# A nanobody against a helix and strand of an ABM domain

A phenylalanine projects from a helix of the target, an ABM domain-containing protein from Gordonia amarae. A nearby lysine and a proline-containing loop leading into a strand help form the site around it.

Target sequence: MSPDLAVSAVQELAQLTIVPGSAGEFEAAFGKVLPALRSASGCLGAELLRSVDVPDTYVLRVDWARLEDHTEHFPASEAGQQVFEVLKSYCAGPPHVIHVATAGVNG

Starting nanobody: QVQLQESGGGLVQPGGSLRLSCAASGDVSNLFEIGWYRQSPGKQRELVATIFLSRPTGHVYSVKGRFTISRENAKNAWYLQMNSLKPEDTGVYYCHAKDGISRDSWGQGTQVTVSS

Modelled complex:
């Protein structure tokens, strides 16, 4: 792994709370935009994770080559707009987003 | 990012009214939540009112029934109508927006002073 990619790579963790009763429709709608998200510039992978213990709650996990690919390029992209439209249709509140990298303790 | 500018603050007597305005510019197309916060002297900034997309979603108990938040999408603006003002409403009022990737934007604040 090159030093620049290892230093810059980050994981987006976006917690999404969905309008109660809409989970099936949300998953279907998100599935339609997932290919666009996976093809977005700097996206190294993306998964929608469903909470097993908190109803109507998901975590969108996206690996980005650089933080800026998510925070600057994605919102301006067609893929970003498609994803935001699904979130606007189904979210009960604003997404909660952090960006993480492997902590040094994990070696 | 979004740039926010407040206006409409000032000095008012108890029982009076003020209307605060927030004008938004920049990347306004992806705002998920907008609202108003305030900070009284010596206290932490606190939520006053919010709208998530088109739904009003939050009020502090002490202002419920006296303050109304509204949004004018055509102007990228939102407002706080403040009625029946009390001295404890004195503080700096900040407009706030949160976008689809959870970034917060804040105005510089407008002073509201309610004084006998």
């Amino acid at each position: 792994m090159s030093p620049d990619l290892a230093v810059s790579a980050v994981q987006e963790l976006a917690q999404l709370t969905i309008v109660p009763g809409s989970a099936g429709e949300f998953e279907a709608a998100f599935g339609k935009v997932l290919p666009a998200l996976r093809s977005a510039s700097g996206c190294l992978g993306a998964e929608l994770l469903r909470s097993v213990d908190v109803p109507d709650t998901y975590v969108l996990r996206v690996d980005w080559a650089r933080l800026e690919d998510h925070t600057e390029h994605f919102p301006a992209s067609e893929a970003g707009q498609q994803v935001f439209e699904v979130l606007k249709s189904y979210c009960a509140g604003p997404p909660h987003v952090i960006h993480v990298a492997t902590a040094g303790v994990n070696g | 990012q979004v740039q926010l500018q407040e206006s409409g603050g000032g000095l008012v007597q108890p029982g009076g009214s003020l209307r605060l305005s927030c004008a938004a510019s920049g990347d306004v197309s992806n705002l998920f939540e907008i609202g108003w916060y305030r900070q009284s002297p010596g206290k932490q900034r606190e939520l006053v009112a919010t709208i998530f997309l088109s739904r009003p979603t939050g009020h502090v108990y002490s202002v419920k029934g006296r303050f109304t938040i509204s949004r004018e999408n055509a102007k990228n603006a939102w407002y706080l109508q403040m009625n029946s003002l009390k001295p404890e409403d004195t503080g700096v009022y900040y407009c706030h927006a949160k976008d689809g990737i959870s970034r917060d934007s804040w105005g510089q604040g407008t002073q509201v002073t309610v004084s006998s």

All structures and binding effects described here were computed, and none was measured. Numbering is sequential along each chain and follows no antibody scheme. Each round changed the nanobody, starting from the best design so far.

## The loop and strand beyond the helix

Round 1 made Phe52→Thr and Leu53→Arg in CDR2. Phe52 had covered the target loop from Cys91 to Pro94, and Leu53 had rested against target Lys88. The calculation strongly disfavored the pair and gave no reliable pose. Arginine may have been repelled by the lysine, but neither change was tested alone.

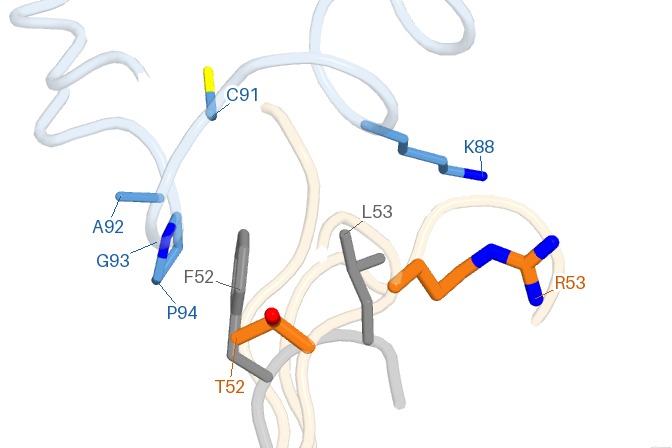
Phe52→Thr and Leu53→Arg near target Lys88 and Pro94, with old side chains gray, new ones orange and target residues blue. Each close-up shows one of several predicted models, with close polar atoms joined by dashes; some don't hold up in repeat predictions, and the text doesn't count them.

Round 2 made Gly100→Ser and Ser102→Arg in CDR3. Gly100 had grazed target Phe84 and Pro95, while Ser102 had hydrogen-bonded to the Pro95 backbone and touched target His96 and Val97. The changes were predicted to be strongly deleterious, and the pose became uncertain. A long arginine probably could not reproduce serine's close approach to the backbone.

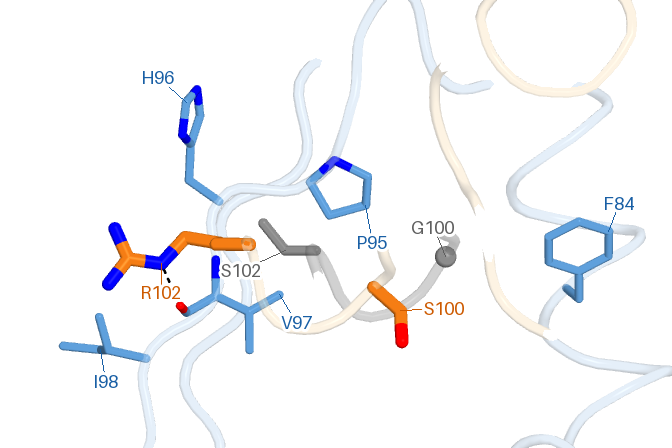
Gly100→Ser and Ser102→Arg near target Phe84, Pro95 and Val97.

Round 3 paired Phe32→Ile with Gly100→Ser. Phe32, in CDR1, had contacted target Phe84, Leu87, Lys88 and Pro95, overlapping the patch that Gly100 brushed. This pair was predicted to destabilize the complex greatly. No dependable pose emerged; perhaps isoleucine, which branches close to the backbone, fitted the patch poorly.

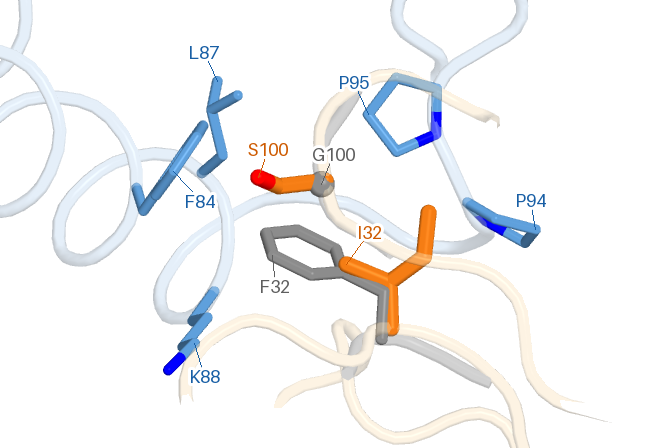
Phe32→Ile and Gly100→Ser overlaid on the earlier pose, near target Phe84, Leu87 and Pro95.

In round 4, Phe52→Ile and Leu53→Tyr replaced the residues lying on the target's Cys91–Pro94 loop and Lys88, respectively. The variant was disfavored by the calculation. It could not be placed reliably, so contacts offered no explanation.

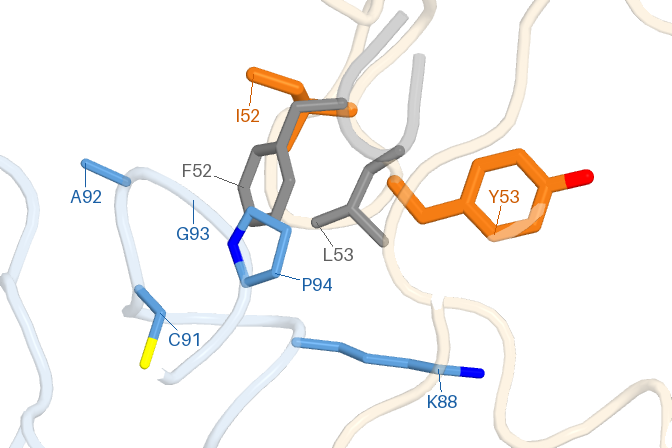
Phe52→Ile and Leu53→Tyr beside target Lys88 and Cys91 through Pro94.

Round 5 combined Leu53→Glu, at the contact with target Lys88, and Gly100→Met, at the light contact with target Phe84 and Pro95. The predicted effect was deleterious. Met100 reached Phe84 and Lys88, but Glu53 found no lasting partner and binder Ile101 lost Phe84. These losses may have outweighed the gain, and a nearby opposite charge did not ensure a salt bridge.

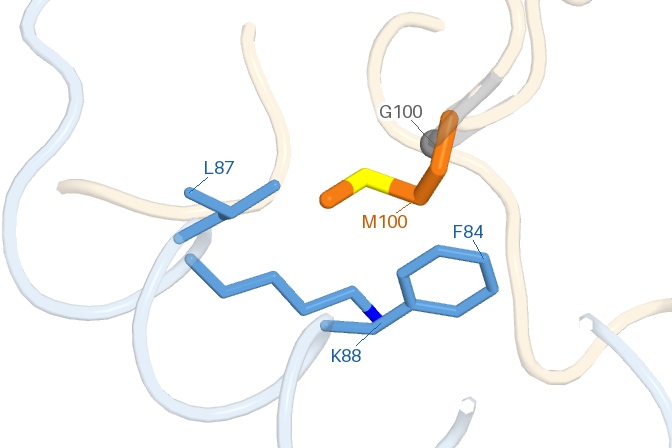
Gly100→Met with target Phe84, Leu87 and Lys88.

Round 6 made Asn30→Thr and Ser102→Leu. Asn30 had leaned on target Phe84, and Ser102 had bonded to the backbone of target Pro95. The calculation heavily disfavored the result and left its pose unresolved. Leucine has no hydroxyl, so loss of that bond was a plausible cause.

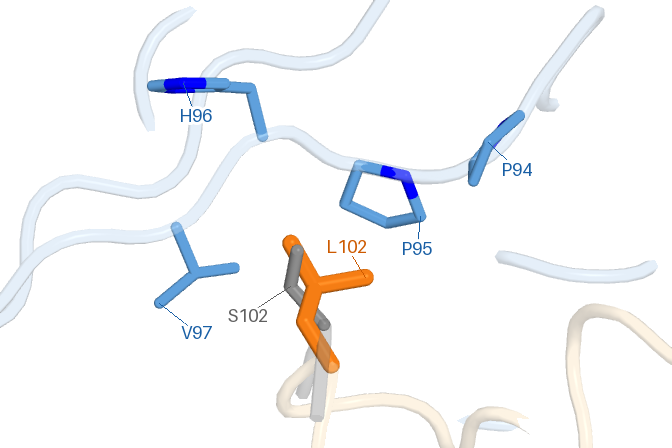
Ser102→Leu beside target Pro94 through Val97.

Round 7 introduced Phe32→Met and Ser102→Phe, replacing the ring against target Phe84 and Leu87 and the hydroxyl at target Pro95. A large destabilization was predicted, with no trustworthy pose. Flexible methionine may have packed less well, and phenylalanine could not supply serine's side-chain hydrogen bond.

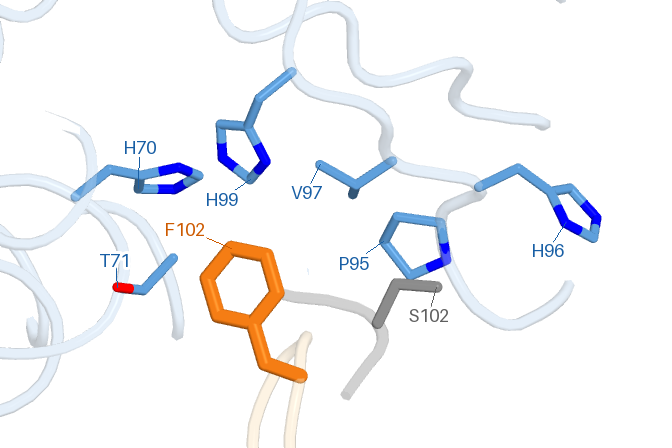
Ser102→Phe near target His70, Pro95, His96 and Val97.

## The helical face around Phe84

Round 8 made Asn30→Tyr, at the contact with target Phe84, and Phe52→Asp, over the target's Cys91–Pro94 loop. The pair was predicted to be roughly neutral, and the starting design stayed in place. Tyr30 lay against target Pro75, Gln81 and Phe84, hydrogen-bonding to Gln81 and the Pro75 backbone. Asp52 hardly reached the loop, although binder Ser54 gained a bond to the backbone of target Gly93. Gains and losses may have cancelled.

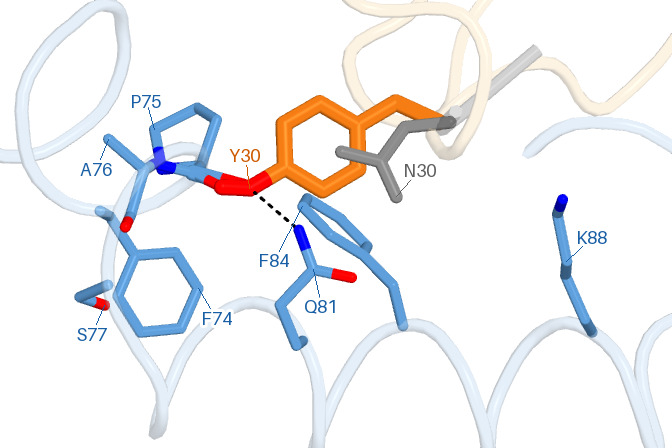
Asn30→Tyr among target Pro75, Gln81 and Phe84.

Round 9 tried Arg55→Trp and Ile101→Trp. Arg55 had skimmed target Cys91 and Ala92, whereas Ile101 had nestled against target His70, Thr71 and Phe84. The changes were strongly disfavored, and no clear pose was found. The bulky rings may have crowded the interface.

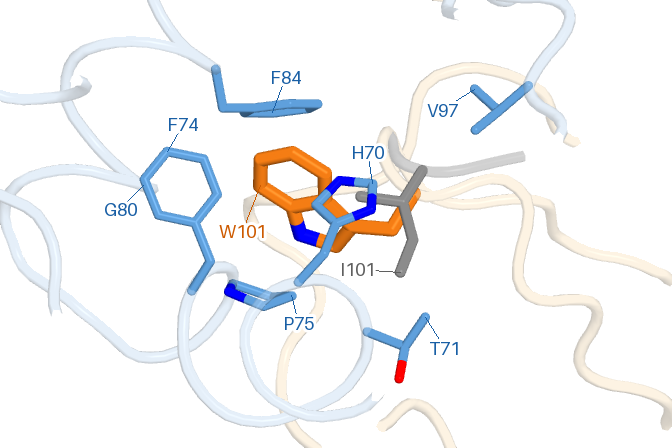
Ile101→Trp near target His70, Thr71 and Phe84.

Round 10 made Phe52→Ser and Gly100→Phe. The old ring had covered the target's Cys91–Pro94 loop, and the glycine had only brushed target Phe84 and Pro95. The pair was predicted to be beneficial and became the best design so far. The pose shifted, with Phe100 against target Pro75 and Phe84 and binder Ser54 bonded to the backbone of target Cys91. Ser52 made little contact, and binder Ser29 and Leu53 lost their hold on target Lys88. An aromatic ring seemed more useful on the hydrophobic helical face than on the loop, though the two changes could not be credited separately.

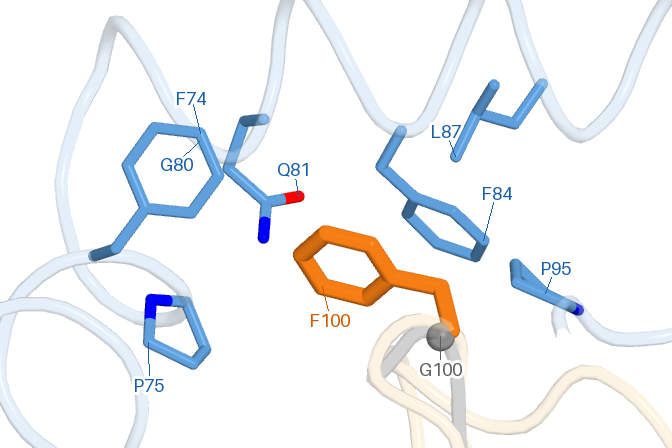
Gly100→Phe among target Phe74, Pro75 and Phe84.

Round 11 applied Asn30→Ile and Phe100→Gly to that design. In the shifted pose, Asn30 had hydrogen-bonded to target Gln81, while Phe100 had touched target Pro75 and Phe84. The calculation favored this variant, so Ile30 and Gly100 were carried forward with Ser52. Ile30 settled on Phe84, the backbones of binder Ser29 and Leu31 bonded to target Lys88, and Ser29 also bonded to Gln81. Closer engagement by CDR1 may have more than repaid the loss of the ring.

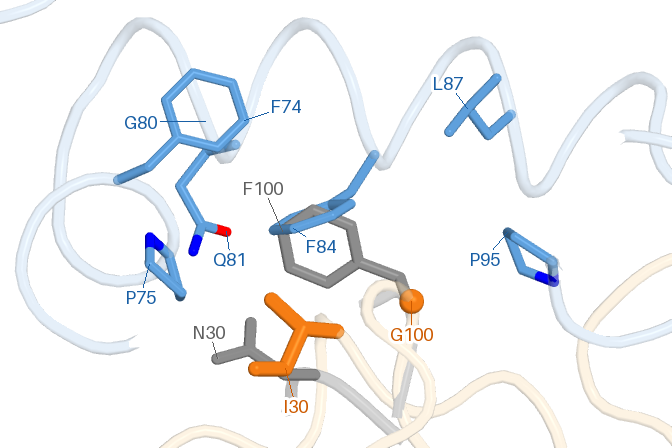
Asn30→Ile and Phe100→Gly near target Pro75, Gln81 and Phe84.

## The backbone contacts at the rim

Round 12 made Ile30→Leu and Arg103→Tyr. Ile30 had sat on target Phe84, and Arg103 had hydrogen-bonded to the backbone of target Thr71. The prediction was strongly deleterious. Leu30 kept Phe84 and added target Pro75, but Tyr103 had no stable contact, and binder Ser102 lost its bonds to the backbone of target Pro95 and Val97. Weaker anchoring of CDR3 was the likelier cause.

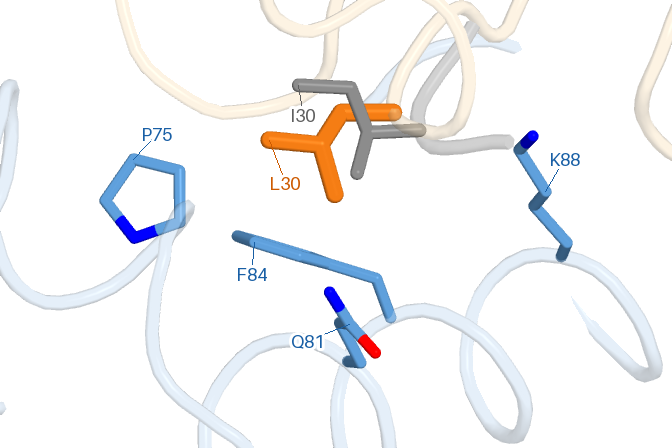
Ile30→Leu beside target Pro75, Gln81 and Phe84.

Round 13 combined Leu31→Tyr and Arg55→Leu. The Leu31 backbone had bonded to target Lys88. Arg55 by then lay on target Val19, Ser89 and Tyr90, bonding to the backbones of Ser89 and Cys91. The calculation strongly disfavored the pair. Both new residues kept most of these contacts, but the bond to Ser89 disappeared, as did those from binder Ser29 to target Gln81 and binder Ser102 to target Pro95. Retained packing apparently could not make up for the lost hydrogen bonds.

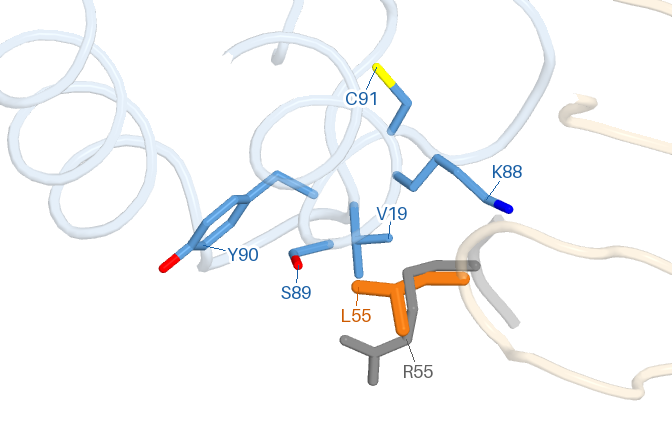
Arg55→Leu with target Val19, Ser89, Tyr90 and Cys91.

Round 14 made Ile101→Tyr and Ser102→Phe. Ile101 had touched target His70, Thr71 and Phe84, and Ser102 had bonded to the backbone of target Pro95 and Val97. The changes were predicted to destabilize the complex severely. Tyr101 gained a bond to the His70 backbone, and Phe102 lay along Pro95 to Val97 without serine's bonds. Covering backbone polar groups without satisfying them may have been costly.

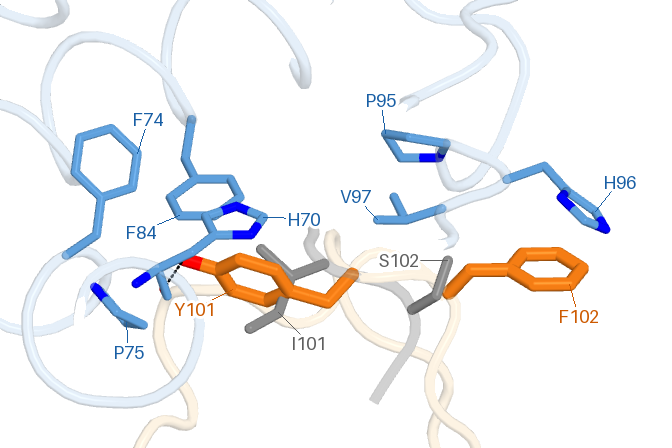
Ile101→Tyr and Ser102→Phe near target His70, Phe84, Pro95 and Val97.

## Between the helix and the strand

Round 15 made Phe32→Leu and Gly100→Phe. Phe32 had contacted target Leu87, Lys88, Pro94 and Pro95, while Gly100 had scarcely met target Phe84, Pro95 and Val97. The pair was predicted to stabilize the complex and became the best design so far. Phe100 now packed among target Phe74, Pro75, Gly80, Val83, Phe84 and Leu87, more extensively than in round 10. Leu32 touched Phe84, Lys88 and Pro94, although CDR1 lost its hydrogen bonds to the helix. The smaller leucine may have made room for the ring to reach Leu87.

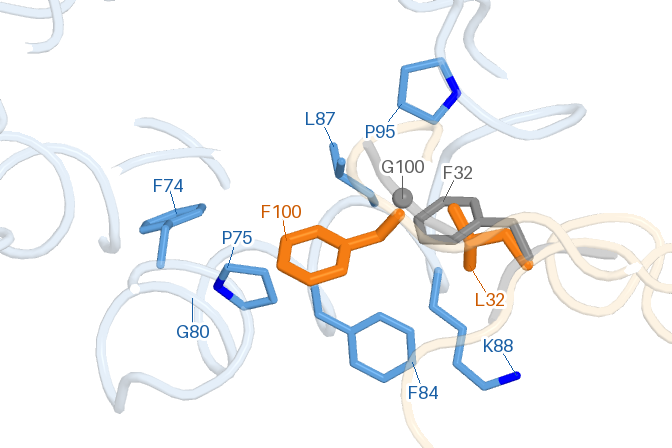
Phe32→Leu and Gly100→Phe among target Phe74, Phe84, Leu87 and Lys88.

Round 16 tried Leu31→Asp and Ser102→Ile. Leu31 had just grazed target Phe84, whereas Ser102 had bonded to the backbone of target Pro95 and touched Val97. The variant was strongly disfavored and had no reliable pose. The missing hydroxyl, a charge beside the hydrophobic face, or both could have been responsible.

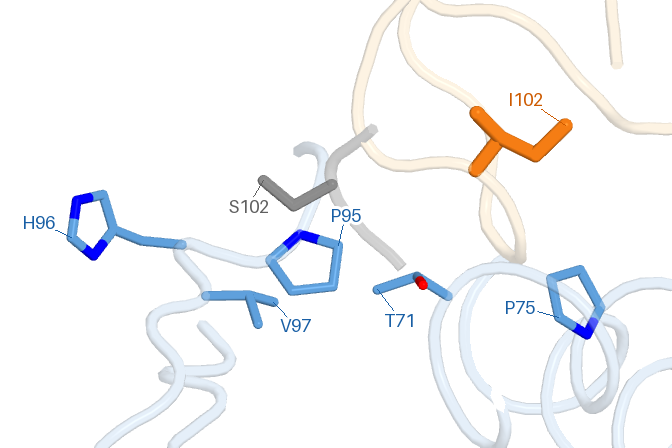
Ser102→Ile overlaid on the earlier pose, near target Pro95, His96 and Val97.

## The interface as a whole

The best design overall came from round 15 and was strongly favored over the start by the calculation. It carried Asn30→Ile, Phe32→Leu, Phe52→Ser and Gly100→Phe, and its interface was predicted with confidence.

Final nanobody: QVQLQESGGGLVQPGGSLRLSCAASGDVSILLEIGWYRQSPGKQRELVATISLSRPTGHVYSVKGRFTISRENAKNAWYLQMNSLKPEDTGVYYCHAKDFISRDSWGQGTQVTVSS

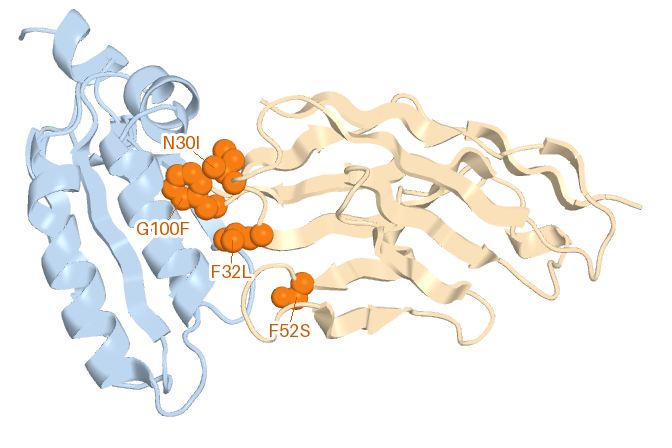
The final complex, with the target pale blue, the binder pale orange and side chains that differ from the start as orange spheres.

The predictions favored hydrophobic packing around target Phe84, with binder Ile30 and Leu32 against the ring and Phe100 reaching the surrounding helical surface. Position 52 could be small when packing was supplied elsewhere. At the rim, they favored polar side chains that bonded to the target's backbone: binder Ser54 to Cys91 and Gly93, Arg55 to Ser89, Ser102 to Pro95, and Arg103 to Thr71.

The clearest thing to avoid was a larger residue in place of Ser102, since every such variant was strongly disfavored. Designs that put an aromatic ring at position 101 or replaced Leu31, Leu53, Arg55 or Arg103 also fared poorly in the calculation. Because all changes came in pairs, these preferences for single positions remained inferences.